Design review of a minibinder against secondary thiamine-phosphate synthase

This site on the secondary thiamine-phosphate synthase from Bacteriovoracales posed a problem of mixed chemistry. Acidic, basic and amide side chains lay among aromatic and small aliphatic ones, across helices, strands and loops. A binder had to cover the nonpolar surfaces while offering partners to the polar groups it took out of water.

Target sequence: MMPIKTQIVNTSGEGFYDITAQMRQCLEELNPSDEDGILVCQIQHTSAALCINEAFDPSAKVDMENFLKHLAPRSLSFITHTAEGPDDSPSHMKSILMQTSLTMIIENGELDIGRWSGIYLCEFRDATHTRKVKVKFMKG

The starting binder had 64 residues and met the target through two helices and the loop between them: SREALLARLADLRAQRRKLWQILYNHFVDPPGAGGNYTDDDIKAIKIATLDLSKQIMEVFRKLQ

Folding the sequences together gives this model.
């Protein structure tokens, strides 16, 4: 029995990707007995992040995306890590401002993160990427 | 009866799972399924999943 699954999220450029449904489906596979416990998600990359936030009105997502672009623009004069292109160093900077893992309470097999909330994978790089998220259910 | 409540729970979960698959395909899996939903459609689907989750919780309470 494997209490750990790796989820694949395909991204097509910088933005927040609502993976809530994917995480709920993964939880049902990991916890078929609907037990109480903890669900942990951990991103396997340093140029992306995870967060729980407003996921009902898409304007909130757009504002958050633009906020991060404002905080870590590609034009910052102190950037010296340029070998992987102009989006790479800013992506790492955004990642350190965000979370790389989420710990969520499971009650009666249900993921309760708030009525209007969702789970985002936050992609900070240009172009398409395949992102891996390890998901573990811990009974208890 | 307990049997009726368990059947209801399974049915509600199946309905919610179908809606979760629509949301998954819209946001994450691009194999050509369901790319035409508007923001309002997605909001309605999310509300429907919340309503189903409320009904699921009510069935759980009766099973206690």
């Amino acid at each position: 029995m494997m209490p750990i699954k790796t989820q694949i999220v395909n991204t097509s450029g910088e933005g927040f990707y609502d993976i809530t449904a994917q995480m709920r489906q993964c939880l049902e596979e990991l916890n078929p007995s609907d037990e109480d416990g903890i669900l942990v998600c951990q991103i396997q990359h340093t140029s992306a992040a995870l967060c729980i936030n407003e996921a009902f009105d898409p304007s909130a997502k757009v504002d958050m995306e633009n906020f991060l672009k404002h905080l870590a623009p590609r034009s910052l004069s102190f950037i010296t890590h340029t070998a992987e292109g102009p989006d790479d160093s800013p992506s790492h900077m955004k990642s350190i401002l965000m979370q790389t893992s989420l710990t969520m309470i499971i009650e009666n097999g249900e993921l309760d993160i708030g009525r209007w909330s969702g789970i985002y994978l936050c992609e900070f790089r240009d172009a398409t990427h395949t992102r891996k998220v390890k998901v573990k259910f811990m009974k208890g | 009866s307990r049997e009726a409540l368990l059947a209801r729970l399974a049915d509600l979960r199946a309905q919610r799972r179908k809606l979760w698959q629509i949301l998954y395909n819209h946001f994450v899996d691009p194999p050509g399924a369901g790319g035409n939903y508007t923001d309002d459609d997605i909001k309605a689907i999310k509300i429907a999943t919340l309503d189903l989750s409320k009904q699921i919780m009510e069935v759980f309470r009766k099973l206690q």

Every structure here was computer-generated, and effects on binding were predicted from those modelled interfaces rather than measured.

1. W20→F changed a tryptophan in binder helix 1 that lay against target A21, R24, Q25 and E28. Predicted affinity decreased, and the starting design remained the current lead. The variant could not be placed reliably on the target, so its contacts were unknown. The smaller phenyl ring may have covered too little of this helical surface.

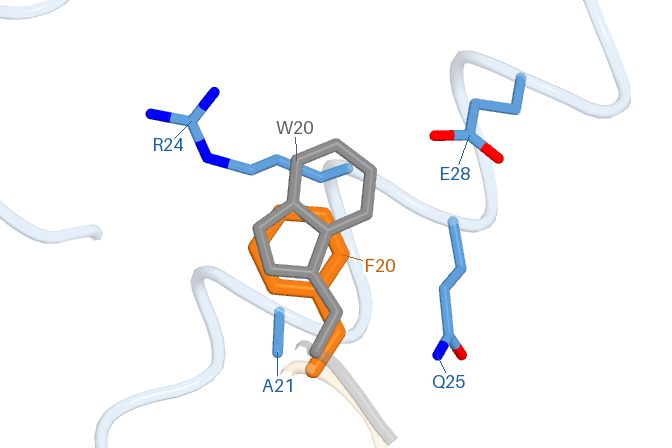
Binder W20→F beside target A21, R24, Q25 and E28, with the old side chain in gray, the new one in orange and target residues in blue. Each close-up shows one of several predicted models, with close polar atoms joined by dashes; a bond that most other predictions lack is treated as absent in the text.

2. W20→K put a flexible cation in place of the same indole, which spanned target A21, R24, Q25 and E28. This variant ranked lower than the current lead and gave no dependable binding geometry. Lysine could in principle pair with target E28, but the two results at this position suggested that neither charge nor a smaller ring replaced the broad face of tryptophan.

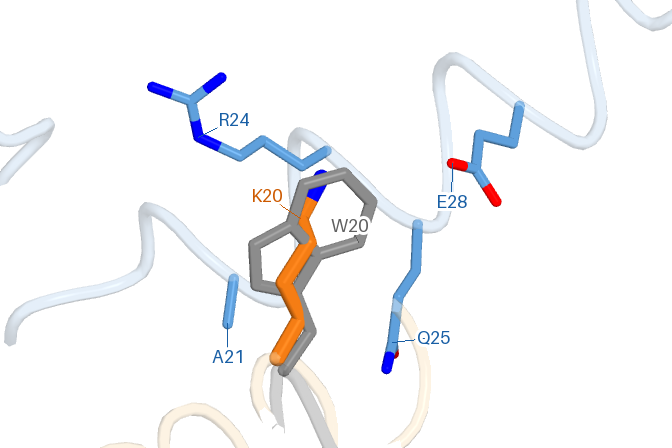
Binder W20→K, overlaid on the earlier pose, with target A21, R24, Q25 and E28.

3. L23→Y enlarged a residue in binder helix 1 that only grazed target A21. The change was predicted to be damaging and was dropped. The modelled complex was too uncertain to show why, although a rigid phenol ring may have been hard to accommodate there.

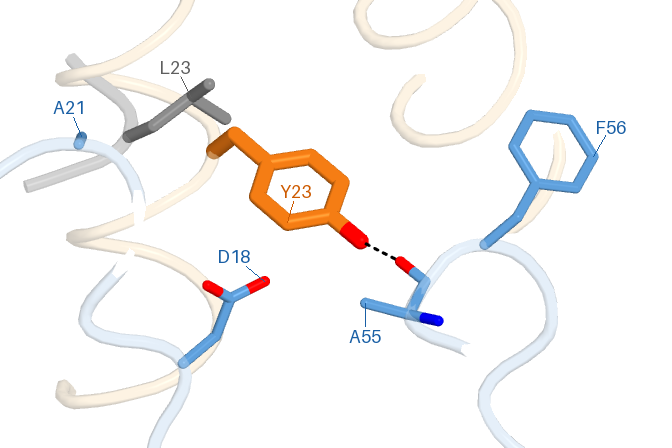
Binder L23→Y with target D18, A21, A55 and F56.

4. R16→Y replaced an arginine in binder helix 1 that formed salt bridges with target E28 and E110. Predicted affinity was lower than for the current lead. No trustworthy arrangement emerged, but removing a positive charge from between these carboxylates was a plausible cause.

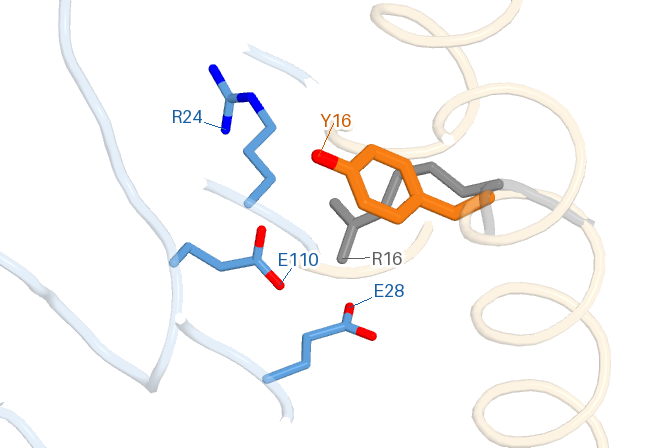
Binder R16→Y, superimposed on the earlier pose, with target R24, E28 and E110.

5. K43→H altered a lysine in binder helix 2 that rested on target F56. The variant ranked lower, so lysine stayed. Its placement was unresolved. A short imidazole may have been a poor substitute for the flexible methylene chain that lysine can lay along an aromatic ring.

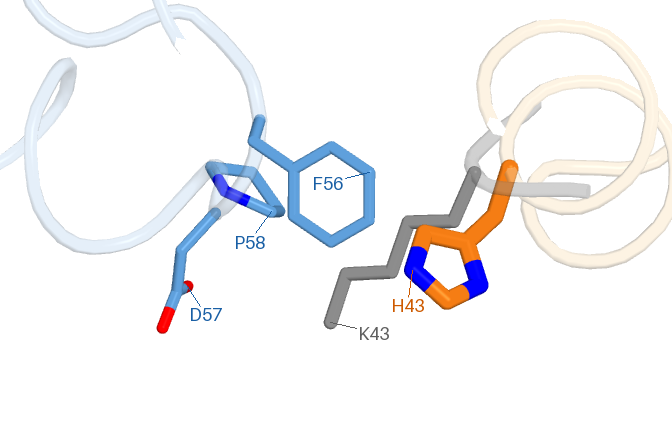
Binder K43→H near target F56, D57 and P58.

6. R13→P replaced an arginine in binder helix 1 that was salt-bridged to target D34. Predicted affinity decreased, and the change was set aside. No reliable complex was obtained. Proline lacks both the positive charge and the backbone NH used in helical hydrogen bonding, so either loss could have mattered.

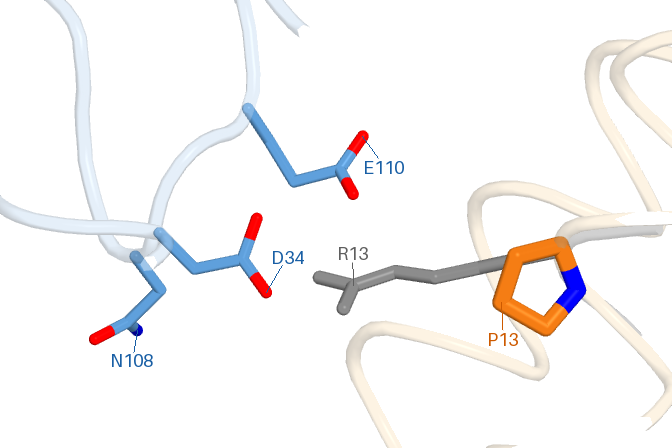
Binder R13→P, overlaid on the earlier pose, with target D34, N108 and E110.

7. R16→K exchanged one cation for another where the binder paired with target E28 and E110. This was predicted to be damaging, and arginine was retained. The new contacts could not be assigned. Taken with the tyrosine variant, the result suggested that the position depended on arginine's reach and broad hydrogen-bonding group as well as its charge.

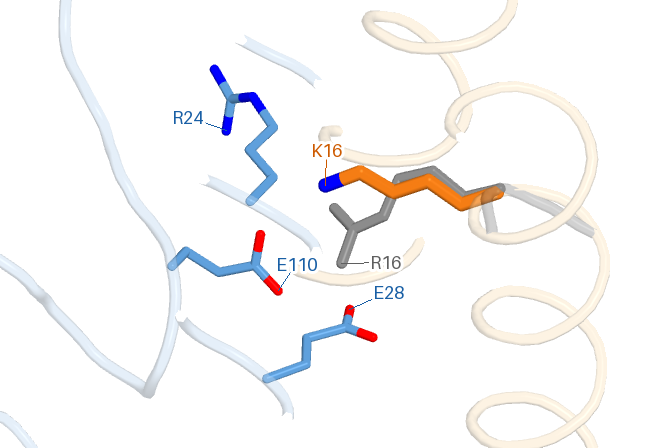
Binder R16→K, placed on the earlier pose, with target R24, E28 and E110.

8. F27→N put a small amide in binder helix 1 where a phenyl ring leaned on target D18. Predicted affinity was about the same, and the current lead stood. Binder N27 still lay against D18 and also hydrogen-bonded to its backbone, which may have offset the lost ring surface.

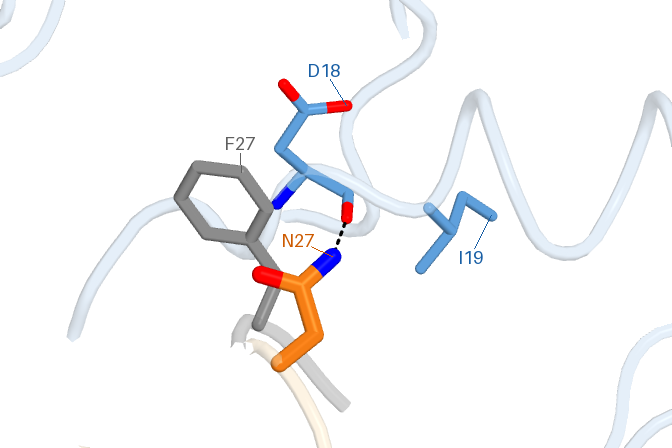
Binder F27→N beside target D18 and I19.

9. K54→D reversed the charge of a residue in binder helix 2 that had no persistent contact with the target. Predicted affinity increased greatly, and this variant became the current lead. Binder D54 formed a salt bridge with target R115. The gain probably came from turning a like-charge repulsion into an attraction, about one helical turn from where binder L50 already touched R115.

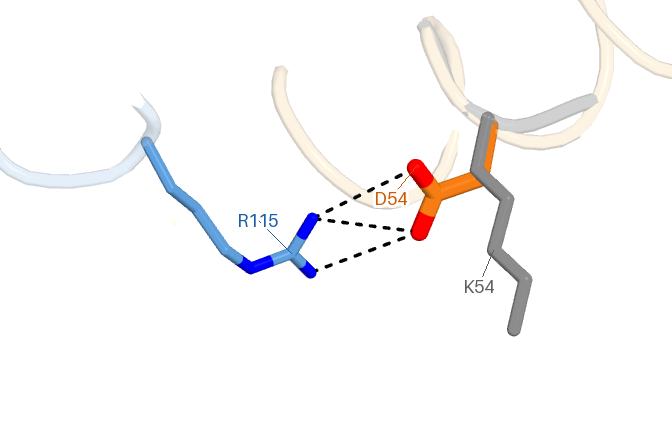
Binder K54→D with target R115.

10. R13→A shortened the arginine in binder helix 1 that, in the current lead, bridged to target D34 and E110. The variant ranked far lower and was discarded, with its binding geometry left uncertain. Because alanine suits a helix well, the result pointed to the lost arginine interactions as a cause shared with the proline variant.

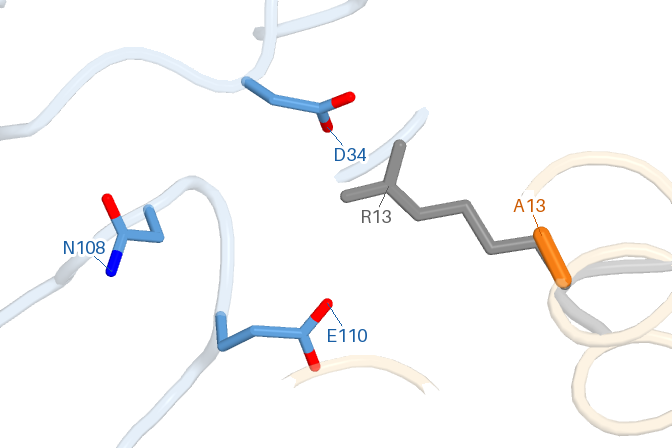
Binder R13→A, superimposed on the earlier pose, with target D34, N108 and E110.

11. L23→Y was made with binder D54 in place, the leucine in helix 1 still only brushing target A21. Predicted affinity was much lower, and leucine stayed. Binder Y23 lay against target D18, but binder Q21 lost its hydrogen bond to target Q25, and binder D39 lost contact with target P58. The larger ring may have shifted the binder's seating, which would also fit the earlier result for this change.

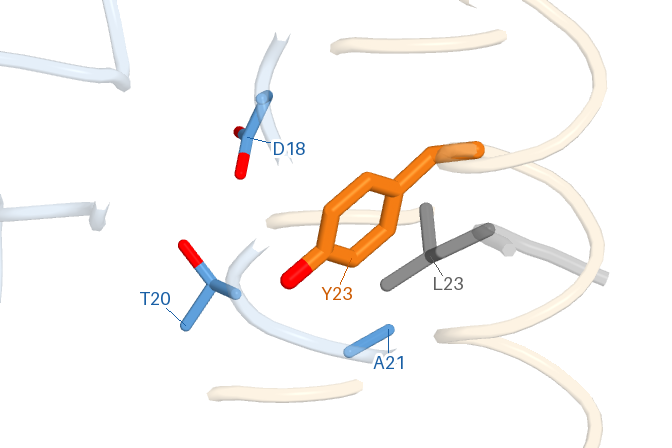
Binder L23→Y near target D18, T20 and A21.

12. F60→K replaced a phenylalanine in binder helix 2 that sat against target N108. The variant ranked far higher and became the current lead, carrying D54 with it. Binder K60 formed salt bridges with target D34 and E110 and a hydrogen bond to the backbone of target N108, while binder R13 gave up its bridge to E110. An ammonium group probably suited this cluster of oxygen atoms much better than a phenyl ring did.

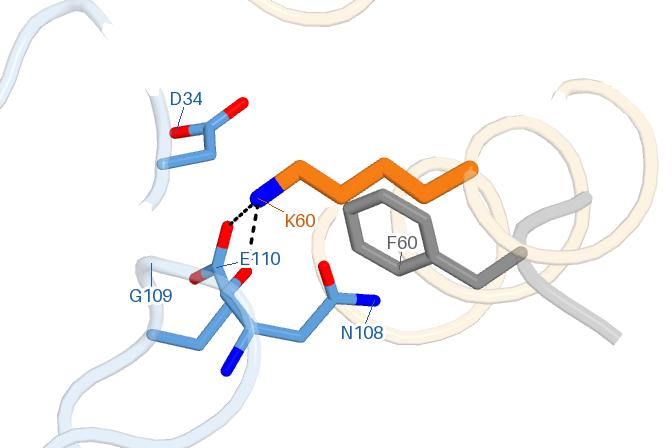
Binder F60→K with target D34, N108, G109 and E110.

13. V28→M lengthened a binder loop residue that touched target V9 and I19. The change was predicted to be tolerated, with no clear gain, and was not kept. Binder M28 held those contacts and also reached target Y17, while the hydrogen bond from binder Q21 to target Q25 disappeared. These effects may have cancelled.

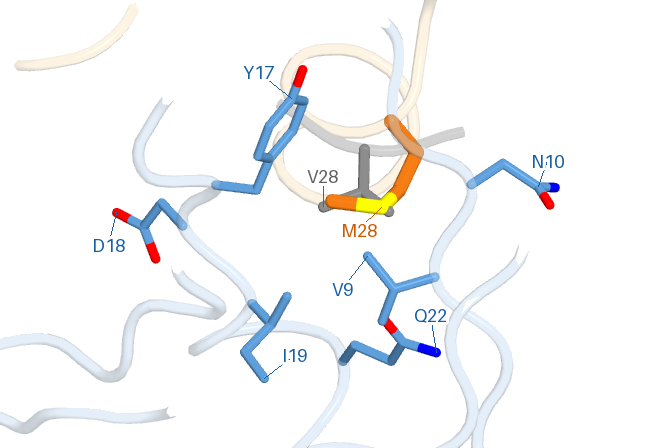
Binder V28→M among target V9, N10, Y17, D18, I19 and Q22.

14. K46→I replaced a lysine in binder helix 2 that made a salt bridge with target D18 and a hydrogen bond to the backbone of target A55. Predicted affinity was essentially unchanged, so the current lead stood. Binder I46 settled against target F56 instead, and binder Q21 lost its hydrogen bond to target Q25. Nonpolar contact may have made up for polar bonds that were worth little in competition with water.

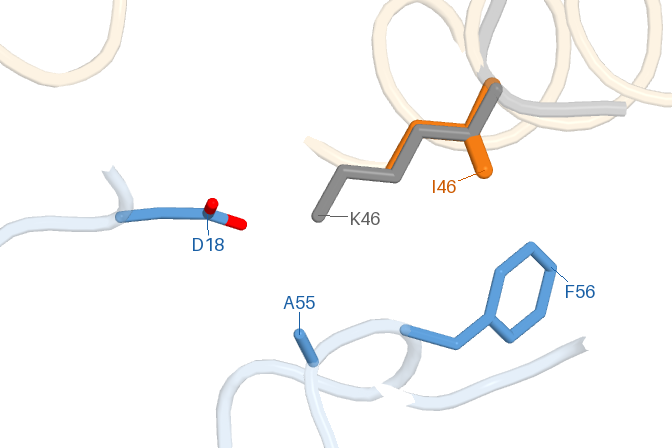
Binder K46→I beside target D18, A55 and F56.

15. I47→V trimmed a carbon from a residue in binder helix 2 that contacted target F56. The variant ranked about level with the current lead and was not adopted. Valine still reached F56, suggesting that the extra carbon contributed little.

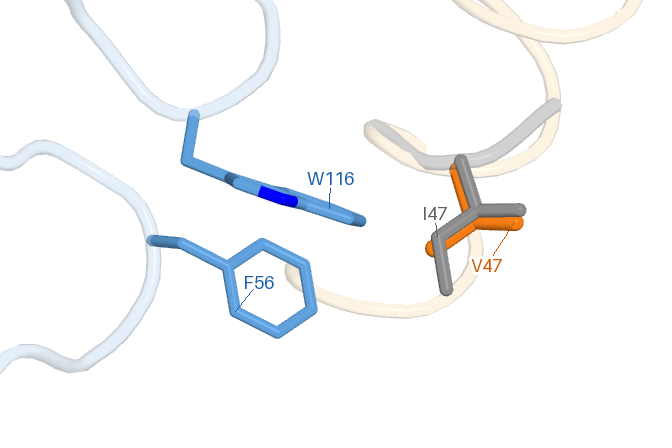
Binder I47→V with target F56 and W116.

16. D29→G removed the side chain of a binder loop residue in marginal contact with target N10. The change was predicted to be advantageous and was carried into the current lead. G29 made no lasting target contact, but neighbouring binder V28 gained one with target Y17. Glycine's backbone freedom may have let the loop settle differently, though losing the charge could also have helped. The Y17 contact was an uncertain explanation by itself, since V28→M had made it without a net gain.

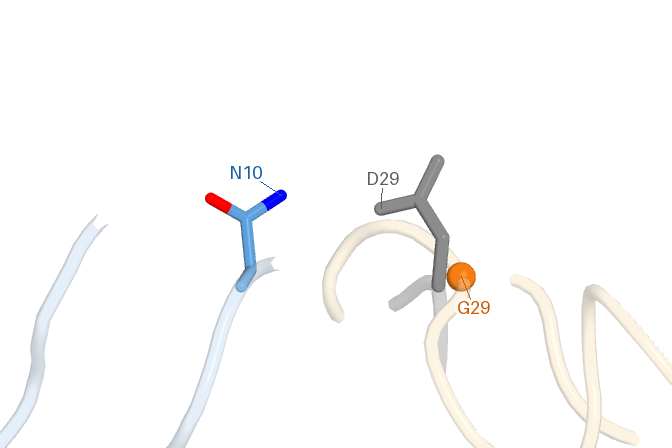
Binder D29→G near target N10.

The best design overall combined K54→D, F60→K and D29→G. Its predicted affinity was far higher than that of the start, and its interface was modelled with confidence.

Final sequence: SREALLARLADLRAQRRKLWQILYNHFVGPPGAGGNYTDDDIKAIKIATLDLSDQIMEVKRKLQ

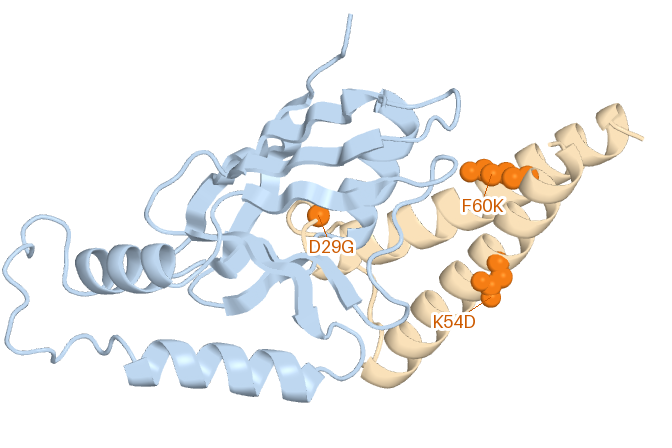
The whole final complex, with the target in pale blue, the binder in pale orange and the side chains that differ from the start as orange spheres.

The predictions favored, above all, a binder whose charges matched the target locally. That meant aspartate at binder position 54 opposite target R115, and lysine at 60 among target D34, E110 and the N108 backbone. It also meant keeping arginine at binder position 13, facing target D34, and at 16, between target E28 and E110. Binder R17 also paired with E28 but was never varied.

For packing, the predictions favored tryptophan at binder position 20 across the target helix, and lysine over histidine at 43 against target F56. In the binder loop, glycine ranked above aspartate at 29. Binder positions 27, 28, 46 and 47 each tolerated the one alternative tried, while the contacts of binder Q21, Y24, D39, L50 and M57 were not tested directly.

The predictions argued against tyrosine at binder position 23, a smaller side chain at 20, and giving up arginine at 13 or 16, even for lysine at 16. An added contact did not by itself raise predicted affinity, and the largest gains came from placing a charged side chain opposite a complementary one on the target.